The starting design is a 75-residue minibinder that lays two helices across a largely helical face of a LysR family transcriptional regulator from Myxococcales. All structures and binding outcomes here are computed predictions, and none comes from an experiment.

Target: MTLIQEPLAGLGAFVRTLETGSFSAAARALGVSPSAVSKTVARLEGRLGVLLLQRGTRRLQPTPEGLSLFERGQRIVAELEAAQGELRESKGPRGPLHVTAPMDLGRHWLVPRLPAFLAAYPQIQCALGLTDRFIDLVEERVDVGLRMGESADTRLVRRRLGESRAVICASPAYLRRHGTPRKVADLQRHACLAYLRGGQRVSWRLDGKEVEVPGPFASDNNEALLTLAQEGVGIARLPEFVATQALASGRLRAVLGEVHSPGPDVFVVYPERRHLSPRVRVFVDFVADTFAREETRPGTKPRPRR

Starting binder: DDDDDDFDFSDWSSEEDLEAAFKILIRRIRELLSKHRKNGDDDGDDDEDLWEEIEDLVFAFLKAIIRNSKAKRRS

In silico complex, binder last:
């Protein structure tokens, strides 16, 4: 989204229109109507005394003057947007911030902590997209994302936040009926609810060993595993942030608590840029500080009541 | 002994001239931002004056690009 002031809005609108290939796409990126983009470009053309876009109807094509202006105009707009961002540093972080995160991590970990972030930065307008689908941050114009696991995308700066942890848990009702496992080997006699990846049940990594667990159900969705565990169907291995509320309410109880069960590492990622936007910087610092502070209390589990 | 920052864009006609002009433009924009930041001024009016200076520089450069493009098409 451009931060360029109105006098230079025509250059920004023109550049974005050619970058995206249409007035409609540029209008969406700029938060205005397609007619506003067209009129703003026309005003630029009038001020320069030339046409920058060809007359006609079909494809959006630059004139020779438009092409020449576009080639350097992209660099000018980028520098002006960086400059505007630097000036806003002295007035605090502000403006639209587009964030993406995995469904589970975003819903269960990030969103509950966003009230503190939004209170600290009241001039930021945060938009959060939750998806497990791969998102190309550069192509989708997302400012920052949370990711679980490694990525090879060299266009992104990546900062490791830490290891996610899993908890093995079941409902009290299940445990009354079937007993509480006391050691990893006991899982072979229990109904285990497995994660499904690529059509295959994923083994549980427990104290450095991969354990294949038996059971009646597998899903690629942790909410389904969480729900069935709460309903007493079996024992689940869930990310701690997914299970936190159910553990706190007593709908689930942790079992094999001394067993270490790590999940994938968690990262914050953002596009590489010459100047990191202040609003991205404060968001990155916020999630990193929050994750580091919680590292000694995985999943923020409450103490068991008597 | 004139300041290179006052380089006249109106006579620029080659691609080499335009690239040099672009570098001067960017340097001048950064100088204006540095001067503005050091003054510690948070007044909205001073920000508007800064952006007016930047606008003037940018439009002078855009006109130079246009003249270069037209000159190539005529001859």
């Amino acid at each position: 989204m451009t931060l360029i002031q109105e006098p230079l809005a025509g250059l920004g609108a023109f550049v974005r229109t050619l970058e995206t290939g249409s007035f409609s796409a540029a209008a969406r990126a700029l938060g205005v109507s397609p007619s506003a983009v067209s009129k703003t470009v026309a005003r630029l053309e009038g001020r320069l005394g030339v046409l920058l876009l060809q007359r006609g109807t079909r494809r959006l094509q630059p004139t020779p003057e438009g092409l020449s202006l576009f080639e350097r105009g992209q660099r000018i707009v980028a520098e002006l947007e960086a400059a505007q961002g630097e000036l806003r540093e002295s007035k605090g972080p502000r403006g639209p911030l587009h964030v993406t995160a995995p469904m589970d991590l975003g819903r269960h970990w990030l969103v509950p902590r966003l009230p503190a972030f939004l209170a600290a930065y009241p001039q930021i307008q945060c938009a959060l997209g939750l998806t497990d689908r791969f998102i190309d941050l550069v192509e989708e114009r997302v400012d920052v994302g949370l990711r679980m696991g490694e990525s090879a995308d060299t266009r992104l700066v990546r900062r490791r936040l830490g290891e996610s942890r899993a908890v093995i848990c079941a409902s009290p009702a299940y445990l009354r009926r079937h007993g509480t496992p006391r050691k990893v080997a006991d899982l072979q006699r229990h109904a285990c609810l497995a994660y499904l990846r690529g059509g295959q049940r994923v083994s549980w990594r427990l104290d450095g060993k991969e354990v294949e667990v038996p059971g009646p159900f597998a899903s690629d969705n942790n909410e389904a595993l969480l729900t069935l565990a709460q309903e007493g169907v079996g024992i689940a291995r869930l990310p701690e942030f997914v299970a936190t509320q159910a553990l706190a309410s007593g709908r689930l109880r942790a079992v094999l608590g001394e067993v270490h069960s790590p999940g994938p590492d968690v990262f914050v990622v953002y596009p590489e840029r010459r100047h990191l936007s202040p609003r991205v910087r404060v968001f990155v610092d916020f999630v990193a500080d929050t994750f580091a502070r919680e590292e000694t209390r995985p999943g923020t589990k409450p103490r068991p009541r008597r | 002994d004139d300041d290179d920052d006052d380089f006249d864009f109106s006579d620029w006609s080659s691609e080499e001239d335009l690239e040099a002009a672009f570098k001067i433009l960017i340097r001048r924009i950064r100088e204006l931002l540095s001067k503005h930041r050091k003054n510690g001024d948070d007044d909205g009016d001073d920000d508007e004056d800064l952006w007016e200076e930047i606008e003037d520089l940018v439009f002078a450069f855009l006109k130079a690009i246009i003249r270069n493009s037209k000159a190539k098409r005529r001859s």

The binder's helix 2 runs along target residues R72 to L87, mixing nonpolar contacts with salt bridges. Its helix 3 sets W51, V58, F59, F61, L62, I65 and I66 against a leucine-rich surface. Each candidate is compared with the parent, the best design so far. Mutated residues are always the binder's, and the partners they contact are the target's.

The first candidate combines E19->Y and K70->H. E19 forms salt bridges with R72 and R75, while K70 only grazes G49, V50 and E65. The pair is predicted to impair binding severely. No reliable pose emerges, so blaming the lost charge pairing would be a guess.

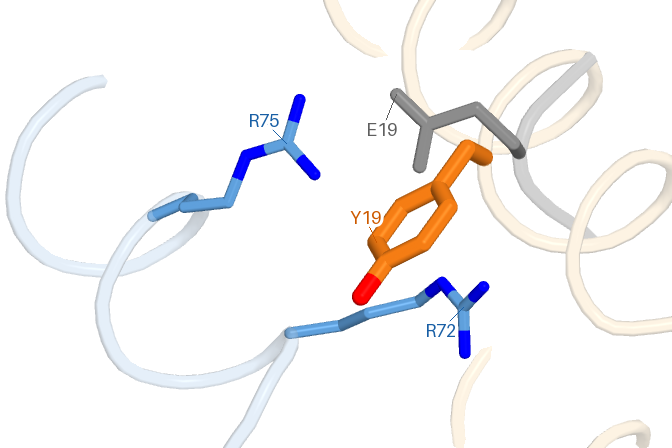
E19->Y beside target R72 and R75, with the old side chain gray, the new one orange and target residues blue. Dashes in these pictures mark polar contacts in a single prediction; the text follows the consensus of the predictions, so the two can differ.

Next come L18->W, at a contact with R72, and L33->F, at a contact with A83 and L87. Together they are predicted to be neutral. W18 stays on R72 and F33 adds Q84, so both sites seem to have room for a ring without profiting from it.

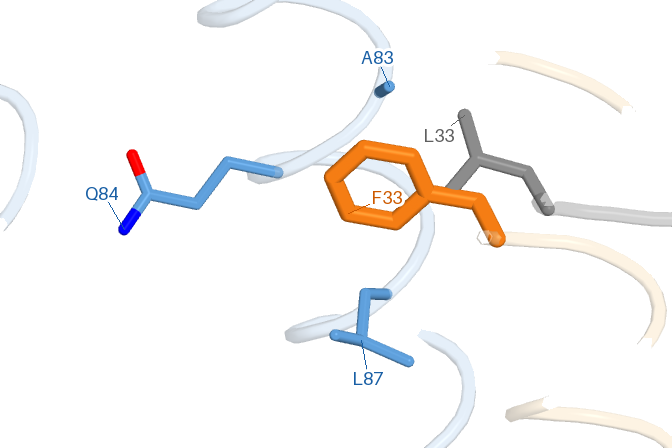
L33->F with target A83, Q84 and L87.

R37->H and F59->Q replace a salt bridge to E86 and a ring seated among L8, L44, R47 and L48. Predicted binding falls sharply. H37 merely brushes S90, and Q59 touches P7 and hydrogen-bonds to R47 but leaves the leucines. A polar amide is probably a poor substitute in that pocket, though the broken salt bridge may contribute.

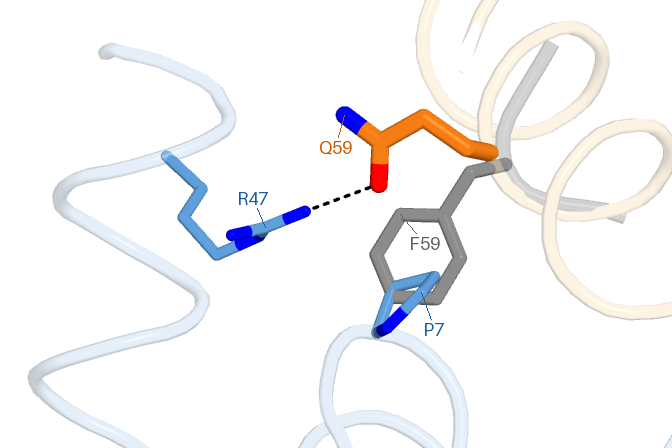
F59->Q with target P7 and R47.

F59->Y alters the same ring, alongside R30->F; R30 pairs with E79 and lies near the like-charged R274. This is predicted to be strongly deleterious. F30 hardly reaches E79, and Y59 keeps L44, R47 and L48 but loses L8. The missing salt bridge, or a hydroxyl in a nonpolar site, could be responsible.

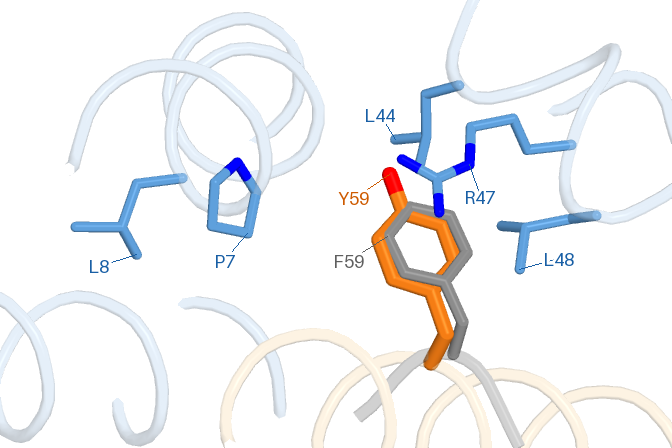
F59->Y with target P7, L8, L44, R47 and L48.

L33->K puts a charge at the contact with A83 and L87, and D47->L changes a residue with no stable partner. Binding is predicted to be essentially unchanged. K33 retains A83 and pairs with E79, perhaps offsetting the loss of L87, while L47 finds no lasting contact.

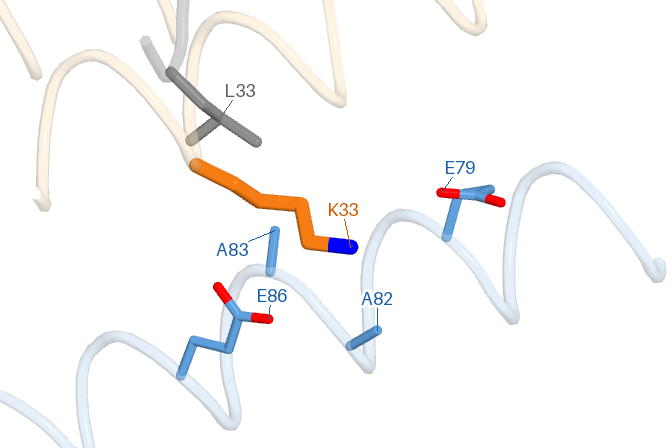
L33->K with target E79, A82, A83 and E86.

E19->I removes the acid facing R72 and R75, and L25->M changes a contact with I76. The combination is predicted to impair binding. M25 still meets I76, but I19 engages nothing consistently. Losing an acid beside the arginines is a plausible cause, though the methionine cannot be cleared.

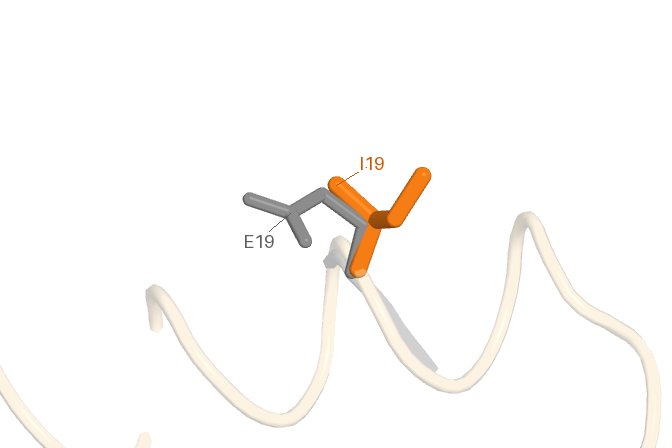
E19->I, with no target residue close enough to be drawn.

In F61->Q with K63->P, the old ring rests on R72 and I76 and the lysine skims R47 and L48. A large loss of binding is predicted. Neither replacement holds a contact, and binder L62 loses target L11. Proline probably distorts helix 3, compounding the loss of aromatic packing.

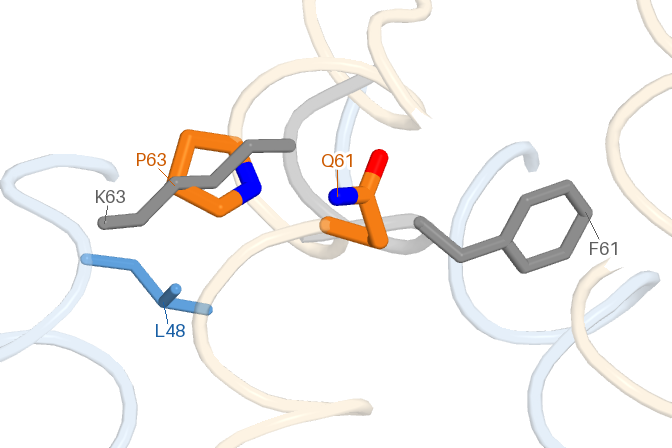
F61->Q and K63->P with target L48.

F22->W enlarges a ring lying on R75 and I76, while L33->Q makes the contact with A83 and L87 polar. These are predicted to have little net effect. W22 extends to E79 and Q33 hydrogen-bonds to E86, but binder L25 loses I76 and binder F61 loses R72, so gains and losses may cancel.

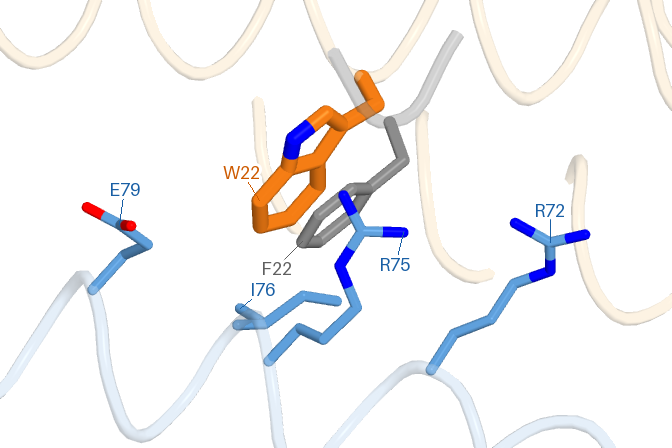
F22->W with target R72, R75, I76 and E79.

V58->Y and L62->F add bulk where valine meets L8 and I76 and leucine meets L11 and L69. The result is predicted to be deleterious. F62 additionally reaches L48 and I76, but Y58 abandons its old partners for P7, hydrogen-bonding to the backbone there. The rings may be too large for this central stretch.

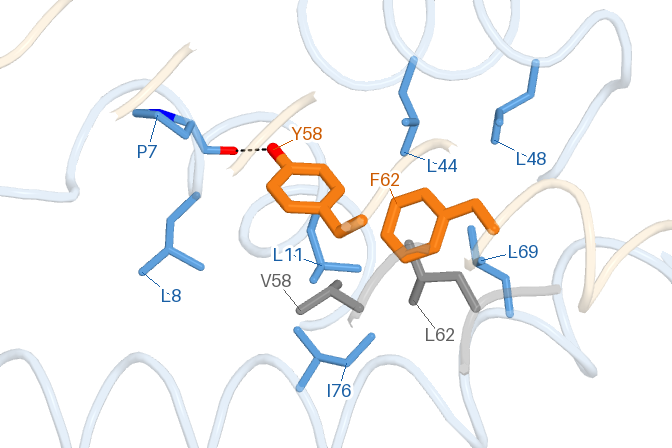
V58->Y and L62->F with target P7, L8, L11, L44, L48, L69 and I76.

R30->L replaces the partner of E79, and F61->N replaces the ring on R72 and I76. This candidate is predicted to impair binding greatly. It yields no trustworthy pose to interpret, although both positions have now featured in an earlier steep loss as well.

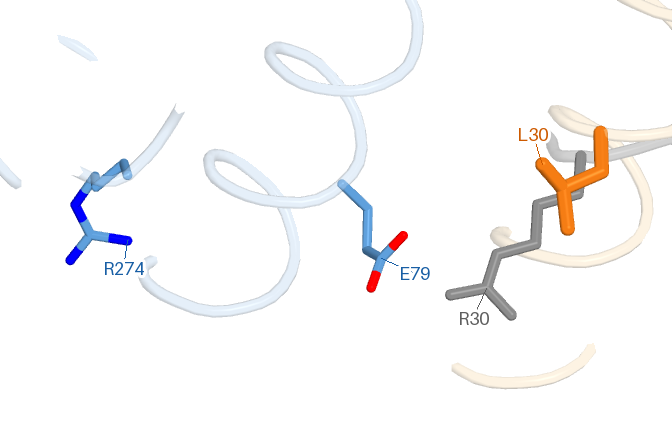
R30->L with target E79 and R274.

F22->G strips away the side chain on R75 and I76, and S69->V changes a contact with E65. The pair is predicted to improve binding and becomes the parent. V69 now covers P64 as well as E65, and although G22 scarcely meets I76, binder I26 takes over R75 and I76. The valine's packing or this rearrangement could explain the gain. Binder E19 loses its salt bridges, so those are apparently dispensable here.

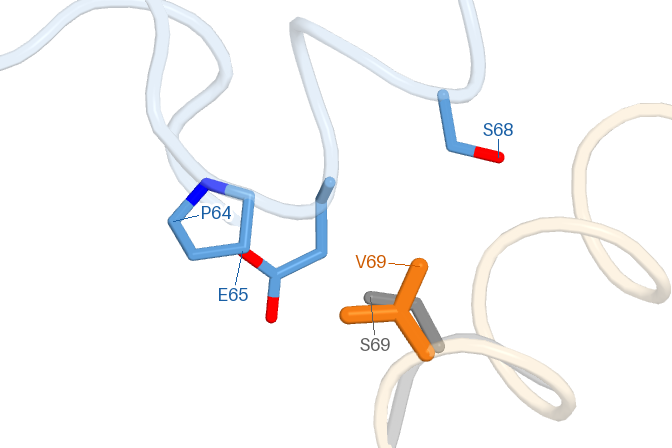
S69->V with target P64, E65 and S68.

On this parent, D47->G removes a contact with K91, and I66->V shortens a side chain touching L48, V50 and E65. The effect is predicted to be neutral. G47 has no steady partner and V66 gives up L48 while keeping V50 and E65, suggesting that a small trim is tolerable.

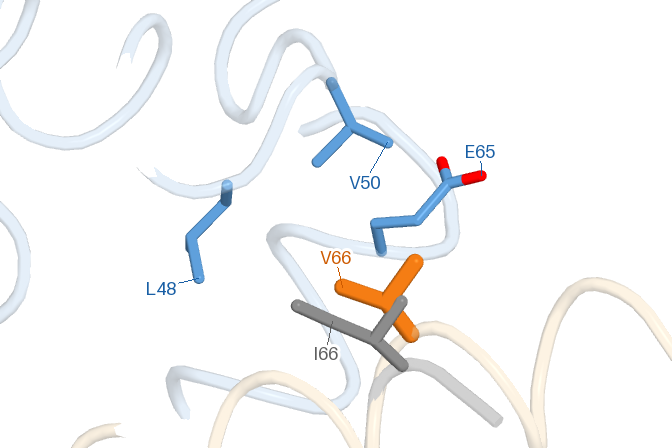
I66->V with target L48, V50 and E65.

I65->Y and I66->R replace neighbouring isoleucines, the first on S68, L69 and R72, the second on L48, V50 and E65. Predicted binding suffers badly. Y65 shifts toward L48 and the backbone of E65, keeping L69, while R66 retains only L48 and forms no salt bridge. Compact nonpolar side chains probably fit this patch better.

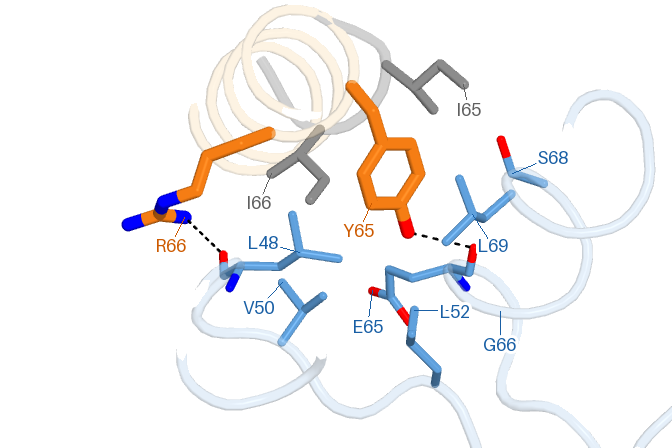
I65->Y and I66->R with target L48, V50, E65, S68 and L69.

D45->Y changes a loop residue that grazes R279, and D47->Q changes the contact with K91. Together they are predicted to be beneficial, and both are carried forward. Q47 lies against L87 and hydrogen-bonds to its backbone. Y45 makes no stable contact, but binder D46 now forms salt bridges with R273 and R279 and a hydrogen bond with S277. The gain may come from repositioning the acidic loop, and neither mutation can be credited alone.

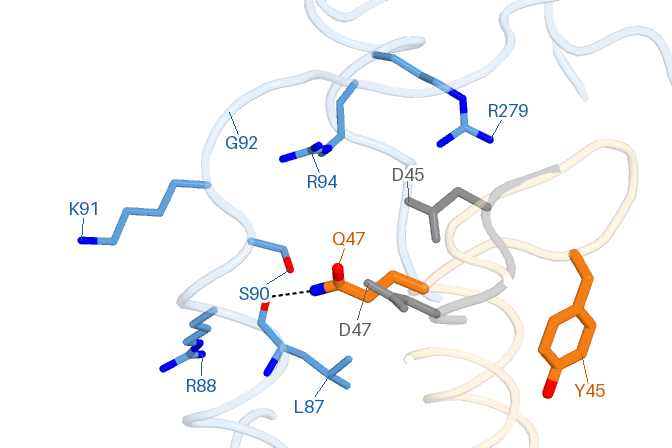
D45->Y and D47->Q with target L87, S90, K91 and R279.

I26->Q alters the residue spanning R75, I76 and E79, and G44->L alters a loop position with no steady partner. They are predicted to be highly deleterious. Q26 hydrogen-bonds to E79 but releases R75 and I76. L44 of the binder finds no partner, and its D46 loses R273 and S277. Lost packing and a less flexible loop are both plausible causes.

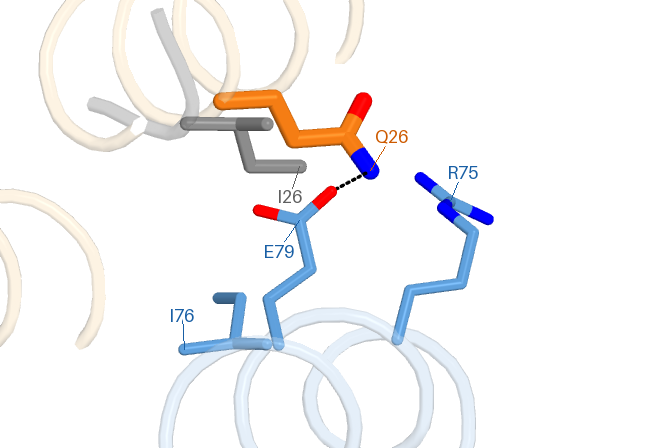
I26->Q with target R75, I76 and E79.

L18->A shortens a contact with R72, while H36->N changes a residue now only brushing L87. This is predicted to impair binding. Both replacements keep those partners, so the local contacts explain little. Alanine presumably covers less of R72, and binder D46 again loses R273 and S277.

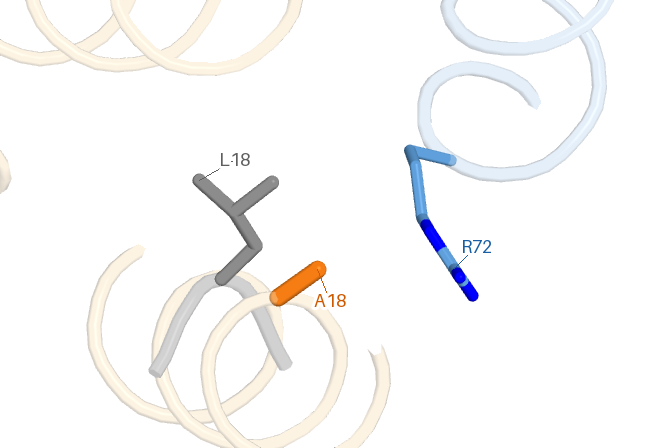
L18->A with target R72.

F59->E puts an acid among P7, L8, L44, R47 and L48, and I65->V trims the contact with S68, L69 and R72. Binding is predicted to weaken drastically. V65 keeps its partners, whereas E59 pairs with R47 and loses the nonpolar pocket. That points to position 59, where a salt bridge seems unable to replace the ring.

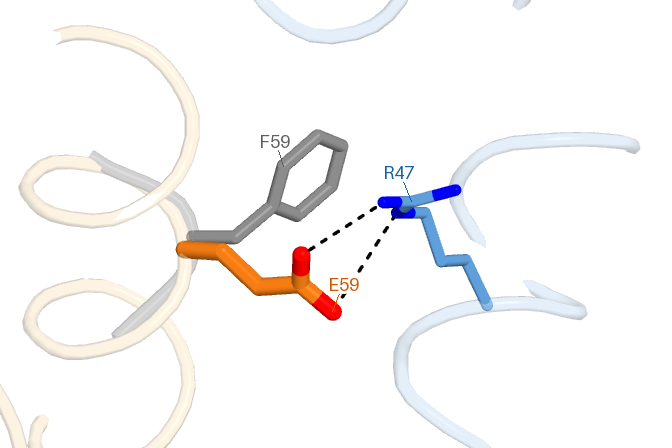
F59->E with target R47.

The best design overall carries F22->G, D45->Y, D47->Q and S69->V. It has a confidently modelled interface and is predicted to bind far better than the start.

Final binder: DDDDDDFDFSDWSSEEDLEAAGKILIRRIRELLSKHRKNGDDDGYDQEDLWEEIEDLVFAFLKAIIRNVKAKRRS

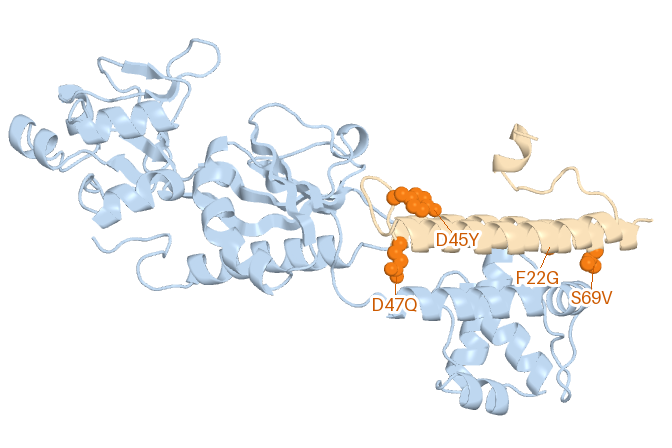
The final complex, with the target pale blue, the binder pale orange and side chains that differ from the start as orange spheres.

For this target, the predictions favor a nonpolar helix 3, with the caveat that every mutation was tested in a pair. They favor phenylalanine at binder position 59, against target L8, L44 and L48, and at 61, against R72 and I76. Compact aliphatic side chains suit 58, 62, 65, 66 and 69, while W51, never varied, covers target L80, Q84 and L87. On helix 2 they favor a sizeable nonpolar residue at 18, isoleucine at 26 and arginine at 30 facing target E79, whereas 22 and 33 are permissive.

At the edge, the favored design offers acids, including binder D41, D46, D49, E55 and D56, to target R273, R274 and R279, with Q47 reaching the backbone of target L87. The predictions argue against polar replacements at 26, 59 and 61, extra bulk at 58, 62, 65 and 66, proline within helix 3, and nonpolar replacements at 19 or 30. A new hydrogen bond or salt bridge appears a poor trade when it costs central hydrophobic packing.